The target was a DUF1330 domain-containing protein from Mycobacteriaceae.

Target sequence: MTELPDISGALNDFPADAPVQMVNLLKFKEPDGLDSYLQYGAGVAPLLERAGAKVRYGGSMPAVLLGEEAKPWWDVILIVEYPTPAAFLEMVTSEEYAAVHVHRAAALERGELIATSNWPLTA

Starting nanobody, numbered sequentially rather than by an antibody scheme: QVQLQESGGGLVQPGGSLRLSCAASGTLGDSDTLGWYRQAPGKERELVASIMFGWLKLYAESVEGRFTISRDNVKNTLYLQMNSLKPEDTAMYYCRDYNSDSWGQGTQVTVSS

In silico complex, binder last:
């Protein structure tokens, strides 16, 4: 997983005035990783609200229906939408976020945070 | 400081149902992360069900499809509906508010024929 300071460069090419969707792929440490992630969830919720972020989707128990692997490596996907890349960066570089991020780090055996931009789908 | 009080435990036969309640003394935040835990004798406390971000429900594999977590913001109360109970569900059940780091005192659930 990329360290927090390395994130800003990756977002330079994203539209500055458009939402960004952060895809979290998460594998929890056993047996207590999910509990640590819930601690993170409680701590980060007010920061997400302040940033204008929305949790758009949460999913678990993934199964590969088409692909080369028998199963995904991750247990849970969470998709969080931020109103702009700057809103995300402001949150994750804050001291308040650093204080709660320790719980996220403690929770995960493996995690990926992937930024995407809107793909306008025509009705 | 939020104080939590569980109720609704008891003795029930296998296949039966119970509804646990967790009443809060203060206001639970709309986006609070809340959970139900259980502890069987001689075992560590384990997470059973949770609500993250105020709406995202998560369940332990052992209870998925049988238990439902919910909350009533007007009554300031967290619930656990437990259906199709099995002897292995026997435990002391606790509620937790992660945002205030508060635990309830627990309510006993016993599933026995």
């Amino acid at each position: 997983m990329t360290e927090l300071p390395d994130i800003s460069g990756a977002l330079n090419d994203f539209p500055a005035d458009a939402p960004v969707q952060m895809v979290n792929l998460l594998k929890f440490k056993e047996p207590d990783g999910l509990d640590s992630y819930l601690q993170y969830g409680a701590g980060v919720a007010p920061l997400l609200e302040r940033a204008g972020a929305k949790v758009r989707y949460g999913g678990s128990m993934p199964a590969v229906l088409l692909g080369e692997e028998a199963k995904p490596w991750w247990d849970v996907i969470l998709i969080v939408e931020y109103p702009t890349p700057a809103a995300f960066l402001e949150m994750v570089t804050s001291e308040e976020y650093a204080a709660v991020h320790v719980h996220r780090a403690a929770a995960l055996e493996r995690g990926e945070l992937i930024a995407t931009s809107n793909w306008p789908l025509t009705a | 400081q939020v104080q939590l009080q569980e109720s609704g435990g008891g003795l029930v036969q296998p296949g039966g149902s119970l509804r646990l309640s967790c009443a809060a003394s203060g206001t639970l935040g709309d986006s609070d992360t809340l959970g139900w835990y259980r502890q069987a004798p001689g075992k560590e406390r384990e997470l059973v069900a949770s609500i993250m971000f105020g709406w995202l429900k998560l369940y332990a594999e052992s209870v998925e499809g049988r238990f439902t977590i919910s909350r009533d913001n007007v009554k300031n109360t967290l619930y656990l509906q437990m259906n199709s109970l099995k002897p292995e569900d026997t435990a002391m059940y606790y509620c937790r508010d992660y945002n205030s780091d508060s635990w309830g005192q627990g309510t006993q659930v016993t599933v026995s024929s």

All structures and outcomes described here are model predictions, not experimental results.

## Mutant 1

Relative to the starting design, Thr33Leu in CDR1 and Asn99Ile in CDR3 seemed to disfavor complex formation in the predictions. The binder's Thr33 had rested on Leu38 and Ala42 in a target helix, whereas leucine met Gly41 and Ala42. Isoleucine still touched target Ala42 but lost asparagine's hydrogen bond to its backbone. The binder's Met52 and Phe53 also lost touch with target Gly41, suggesting that the added bulk disturbed a close fit.

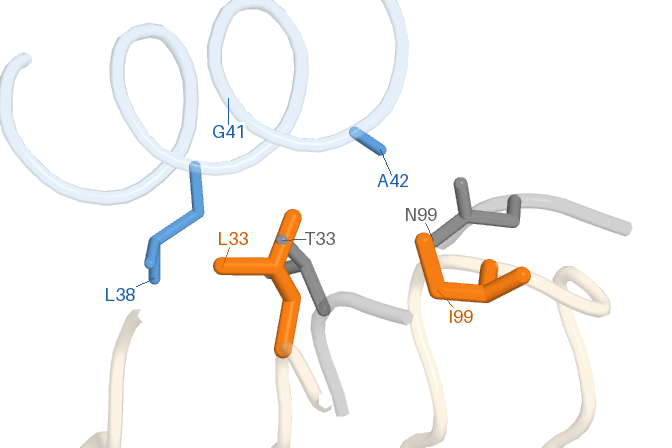
Thr33Leu and Asn99Ile beside target Leu38, Gly41 and Ala42, with old side chains gray, new ones orange and target residues blue. Here and below, any dashes link polar atoms that lie close in one sampled model; the text goes by what most predictions agree on, which may be fewer bonds.

## Mutant 2

Thr33Leu, Ser50Tyr in CDR2 and Asn99Leu were predicted to weaken binding greatly. The mutant had no reliable docked position. The original residues were all compact and lay against target Leu38 or Ala42, so enlarging them together may have crowded the helix.

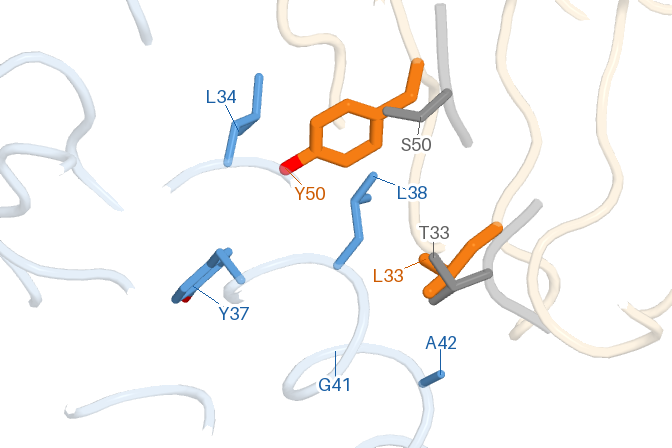
Thr33Leu and Ser50Tyr near target Leu34, Leu38 and Ala42.

## Mutant 3

The mutant carrying Ser50Tyr, Phe53Tyr in CDR2 and Asn99Met showed poorer predicted binding. Tyr50 reached target Leu34 as well as Leu38, but the binder's framework Leu47 lost Leu38. Tyr53 kept phenylalanine's contacts with target Gly41, Leu48 and Val55 while losing Val44. Met99 gave up the backbone hydrogen bond to target Ala42. Any of these changes could have contributed.

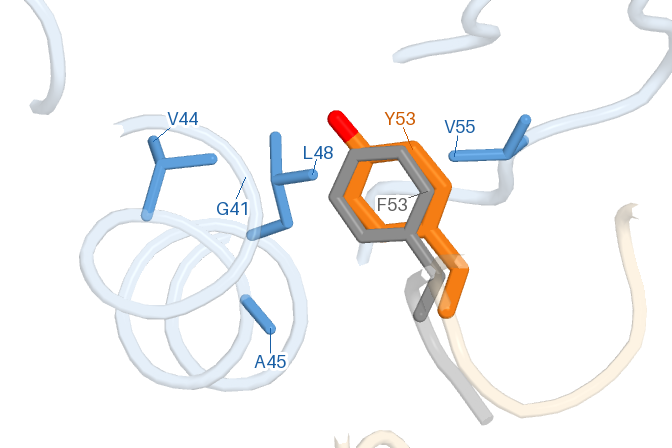
Phe53Tyr among target Gly41, Val44, Leu48 and Val55.

## Mutant 4

Against the starting design, Ser31Val in CDR1 and Phe53Asp appeared to strongly disfavor the modelled complex. No dependable arrangement emerged. The binder's Ser31 had made no stable contact, whereas Phe53 had occupied a nonpolar patch including target Val44, Leu48 and Val55. Burying a charge there is the likelier explanation, since aspartate would shed water without gaining a partner.

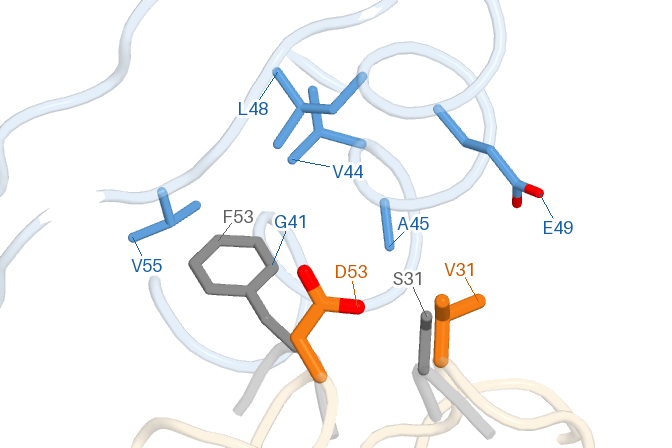
Phe53Asp and Ser31Val overlaid on the earlier design's pose, near target Val44, Leu48, Glu49 and Val55.

## Mutant 5

Thr33Met, with Arg96His and Tyr98Phe in CDR3, weakened computed binding sharply. Methionine added target Gly41 to threonine's contacts, and Phe98 stayed against target Leu38 and Gln39. However, the salt bridge from Arg96 and the hydrogen bond from Tyr98, both to target Asp35, disappeared. Removing these partners together may have left that carboxylate poorly compensated.

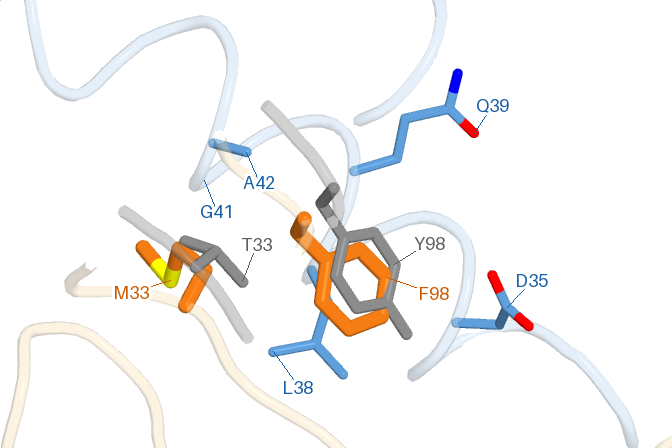
Tyr98Phe and Thr33Met beside target Asp35, Leu38, Gln39 and Ala42.

## Mutant 6

The mutant combining Thr33Ser, Leu56Ala in CDR2, Arg96Tyr and Tyr98Gln showed much poorer predicted binding. It could not be placed with confidence. The mutations trimmed side chains that had touched target Leu38, Ala42 and Gly58, removed the charge facing Asp35 and replaced the ring over Leu38 and Gln39. These losses probably accumulated.

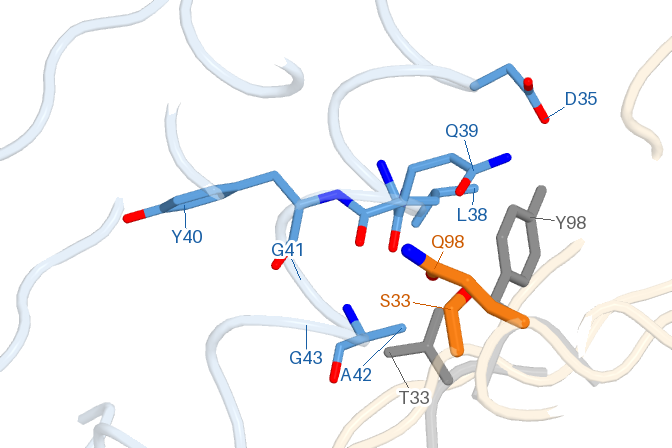
Tyr98Gln and Thr33Ser overlaid on the earlier design's pose, near target Asp35, Leu38, Gln39 and Ala42.

## Mutant 7

Compared with the starting design, Thr33Ser, Leu56Phe, Leu58Lys in CDR2 and Tyr98Glu seemed to heavily disfavor the predicted complex. Its geometry was uncertain. The binder's Leu58 had grazed target Leu34 and Leu38, poor company for a lysine, and Glu98 put a negative charge where tyrosine had bonded to target Asp35. Either mismatch could have mattered.

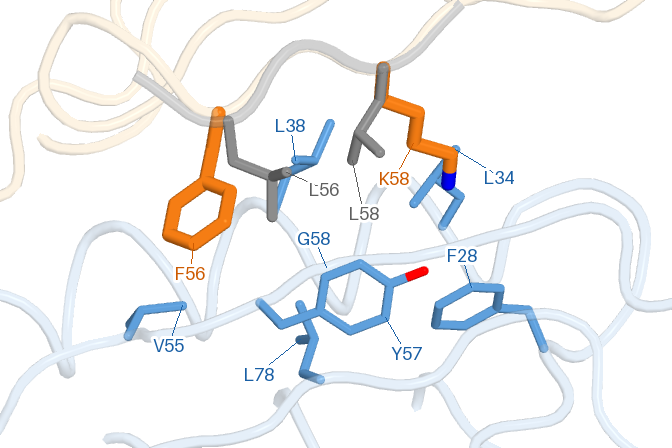
Leu56Phe and Leu58Lys overlaid on the earlier design's pose, near target Leu34, Leu38, Val55 and Gly58.

## Mutant 8

Thr33Tyr, Trp55Phe in CDR2 and Asn99Ser were predicted to weaken binding. Tyr33 left target Leu38, reached Ala45 and hydrogen-bonded to the backbone of Gly41. Phe55 kept tryptophan's contact with target Val55 and added Gly58. Meanwhile, Ser99 only brushed target Ala42, losing the hydrogen bond, and the binder's Phe53 lost Gly41 and Val44. The new contacts apparently did not repay the old ones.

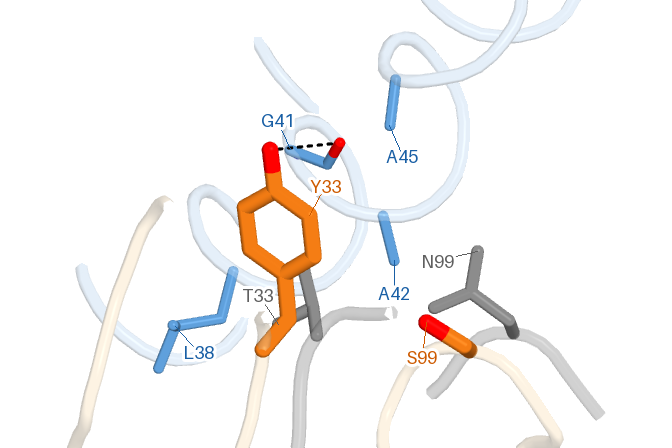
Thr33Tyr and Asn99Ser beside target Leu38, Gly41, Ala42 and Ala45.

## Mutant 9

The mutant with Ser31Lys, Thr33Leu and Leu56Phe showed far poorer computed binding. It settled into no convincing pose. Larger side chains at binder positions 33 and 56 may have fitted badly against target Ala42 and Gly58, although no contacts were available to support this.

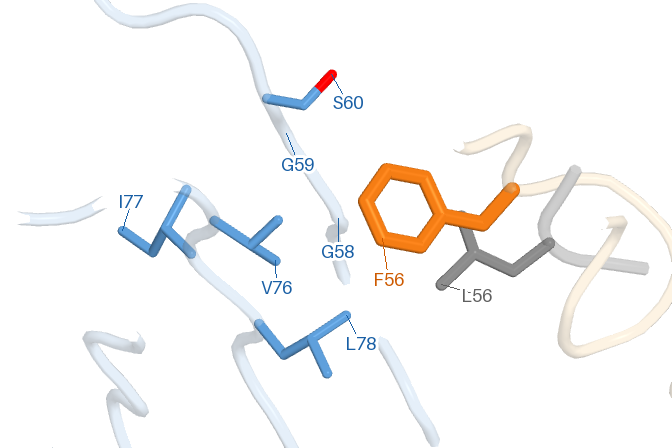
Leu56Phe near target Gly58, Gly59 and Leu78.

## Mutant 10

Relative to the starting design, Ser50Asp and Leu58Tyr seemed to strongly disfavor complex formation in the model. The binder's placement was unreliable. Ser50 had sat on target Leu38, where a carboxylate would probably be costly to bury. The effect of tyrosine near target Leu34 and Leu38 could not be separated from this.

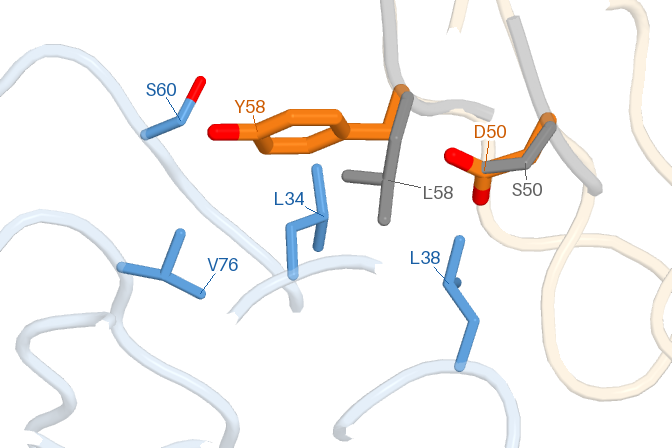
Leu58Tyr and Ser50Asp near target Leu34, Leu38 and Val76.

## Mutant 11

Phe53Tyr and Tyr98Phe improved predicted binding. Tyr53 retained target Gly41, Val44, Leu48 and Val55 and added Ala45. Phe98 lost the hydrogen bond to target Asp35 but stayed on Leu38 and Gln39, while the binder's Arg96 kept its salt bridge. The hydroxyl at position 98 was thus dispensable here.

Both mutations had appeared in less favorable mutants, suggesting that their companions had been the problem. The pair was carried forward as the best design so far.

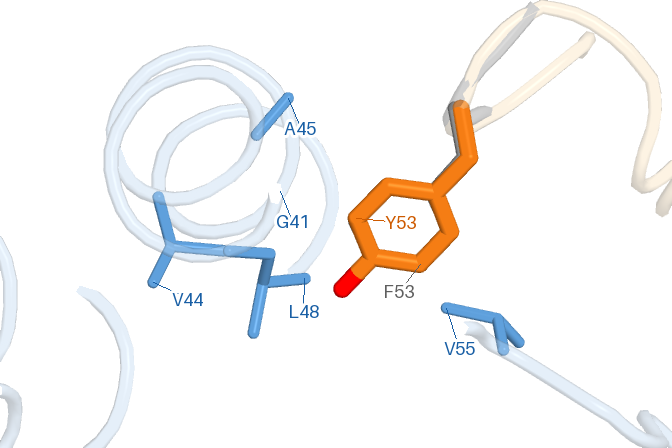
Phe53Tyr among target Gly41, Val44, Ala45, Leu48 and Val55.

## Mutant 12

The mutant adding Thr33Ser, Ser50Asp and Arg96Leu showed much poorer predicted binding than the best design so far. No trustworthy complex emerged. Leucine could not replace arginine's salt bridge to target Asp35 or its hydrogen bond to Gln39. Aspartate again faced target Leu38, and serine lacked threonine's methyl group, so several causes were plausible.

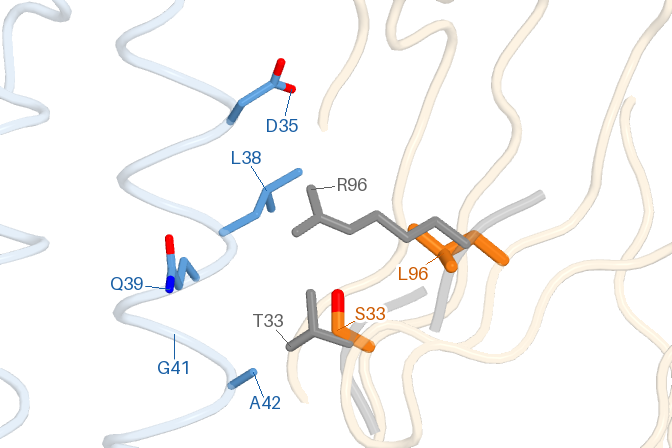
Thr33Ser and Arg96Leu near target Asp35, Leu38, Gln39 and Ala42.

## Mutant 13

Against the best design so far, Ser31Leu, Ser50Ala and Leu56Tyr appeared to greatly disfavor the computed complex. Leu31 traded a glancing contact with target Ala45 for packing against Glu49, and Ala50 remained on Leu38. Tyr56 kept target Gly58 and gained a hydrogen bond to the backbone of Gly59. These seemingly useful contacts did not explain the decline.

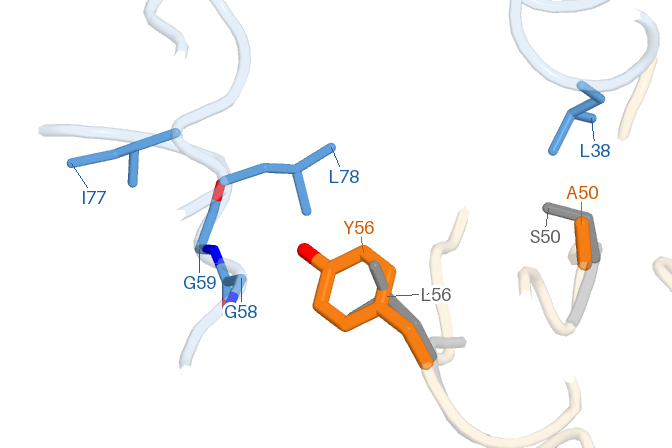
Leu56Tyr and Ser50Ala near target Leu38, Gly58 and Gly59.

## Mutant 14

Tyr53Thr and Phe98Gly were predicted to weaken binding severely. The mutant lacked a well-defined pose. Threonine was probably too short to cover the patch around target Leu48, and glycine left no side chain over Leu38 and Gln39. Substantial nonpolar surface was removed at both sites.

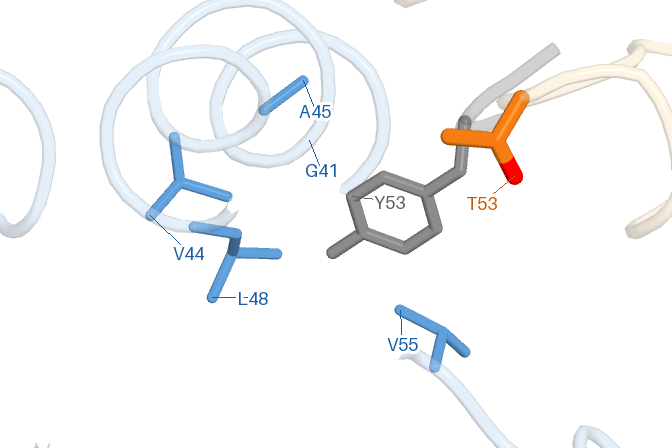
Tyr53Thr overlaid on the earlier design's pose, among target Val44, Ala45, Leu48 and Val55.

## Mutant 15

The mutant with Asp32His in CDR1, Tyr53Leu, Trp55Tyr and Leu58Phe showed better predicted binding. Where Leu58 had only skimmed target Leu34, Phe58 packed against Leu34, Leu38 and Val76, plausibly filling unused hydrophobic space. Tyr55 stayed on target Val55 and added a hydrogen bond to its backbone. Leu53 lost target Val44 and Val55 but held Gly41, Ala45 and Leu48, so a ring was not required there. His32, like the aspartate before it, made no lasting contact.

No mutation could be credited alone, and all four were retained in the best design so far.

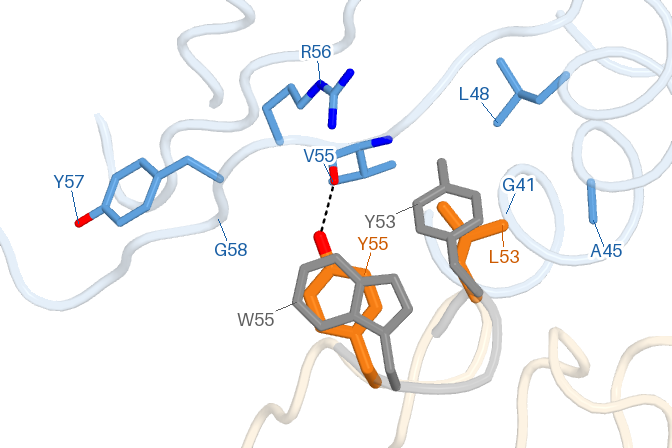
Tyr53Leu and Trp55Tyr near target Gly41, Ala45, Leu48 and Val55.

## Mutant 16

Relative to the best design so far, Gly29Asp in CDR1, with Ser50Gly and Lys57Pro in CDR2, seemed to favor complex formation in the predictions. Binder positions 29 and 57 had no persistent target contact before or after, and Gly50 touched Leu38 more lightly than serine had. Elsewhere, the binder's Thr33 gained a hydrogen bond to the backbone of target Ala42, and Phe58 gained target Phe28 while losing Val76.

The benefit may have been indirect, with glycine making room and proline restricting the loop. All three mutations were carried forward.

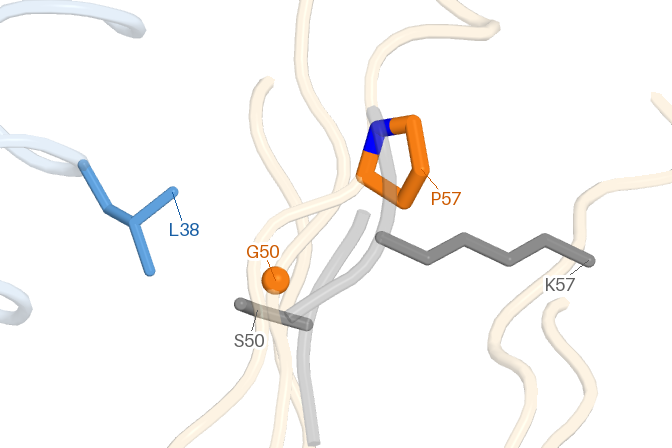
Ser50Gly and Lys57Pro, shown with target Leu38.

## Mutant 17

Phe58Ile and Asn99Val greatly weakened computed binding compared with the best design so far. Phe58 had nestled among target Phe28, Leu34, Tyr37, Leu38 and Leu78, but isoleucine reached only Leu34 and Tyr37. Val99 lost the backbone hydrogen bond to target Ala42 and scarcely touched it. The binder's Arg96 regained a salt bridge to Asp35 that had lapsed, apparently without offsetting these losses.

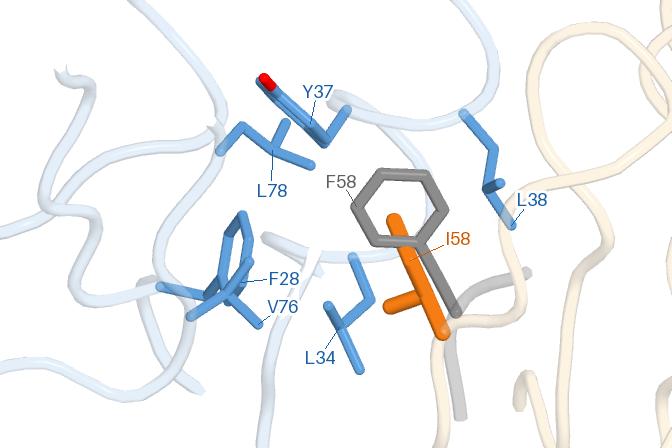
Phe58Ile among target Phe28, Leu34, Tyr37, Leu38 and Leu78.

## Mutant 18

The mutant with Phe58Pro and Phe98Ser showed far poorer predicted binding than the best design so far. Pro58 kept only Leu34 of the ring's target partners, meeting Ser60 and Val76 instead. Ser98 lost target Gln39 and merely grazed Leu38 and Ala42, and the binder's Asn99 lost its hydrogen bond. The Arg96 salt bridge returned, but probably could not compensate for removing both rings from target Leu38.

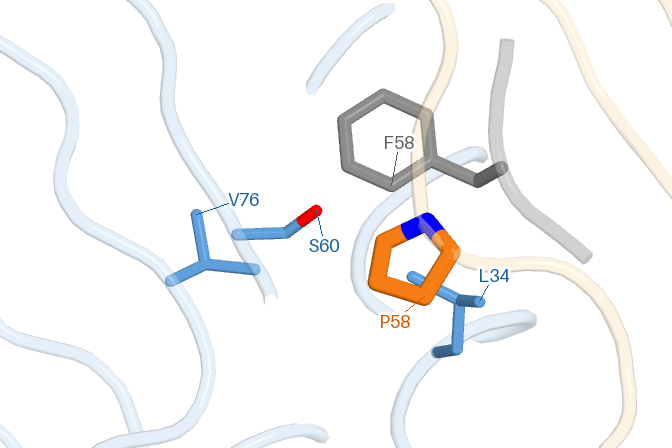
Phe58Pro with the old binder overlaid on the new pose, near target Leu34, Ser60 and Val76.

## The final design

Mutant 16 was the best overall, with a confidently modelled interface and far better predicted binding than the start. It carried Gly29Asp, Asp32His, Ser50Gly, Phe53Leu, Trp55Tyr, Lys57Pro, Leu58Phe and Tyr98Phe.

Final sequence: QVQLQESGGGLVQPGGSLRLSCAASGTLDDSHTLGWYRQAPGKERELVAGIMLGYLPFYAESVEGRFTISRDNVKNTLYLQMNSLKPEDTAMYYCRDFNSDSWGQGTQVTVSS

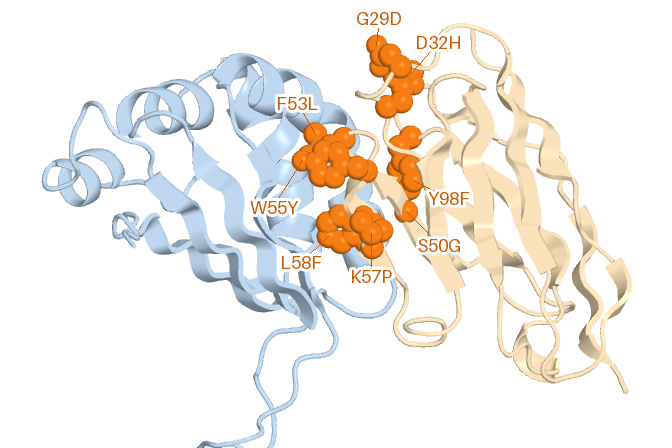
The final complex, with the target pale blue, the binder pale orange and side chains differing from the start as orange spheres.

## What the predictions favored

The predictions favored nonpolar coverage of the target's helical face from Leu34 to Leu48 and the neighboring strands. At binder position 58, phenylalanine filled the hollow around target Phe28, Leu34, Tyr37, Leu38 and Leu78. Position 98 suited an aromatic ring over target Leu38 and Gln39, and position 53 a sizeable hydrophobic side chain against Leu48. The binder's Leu47 and Met52 added packing on the helix, while Tyr55 and Leu56 covered target Val55.

Close to the helix, the predictions favored small residues, with glycine at binder position 50 and Thr33 and Asn99 hydrogen-bonding to the backbone of target Ala42. Target Asp35 kept a hydrogen bond from the binder's framework Tyr37. Every mutant replacing Arg96 fared much worse, although its salt bridge was absent from the final model.

Combinations to avoid included those with charges at binder positions 50, 53, 58 or 98, bulk at 33 or 50, small residues at 53 or 98, or replacements for Leu56 or Asn99. Because mutations were always made together, these preferences remain inferences, and extra contacts alone did not guarantee better predicted binding.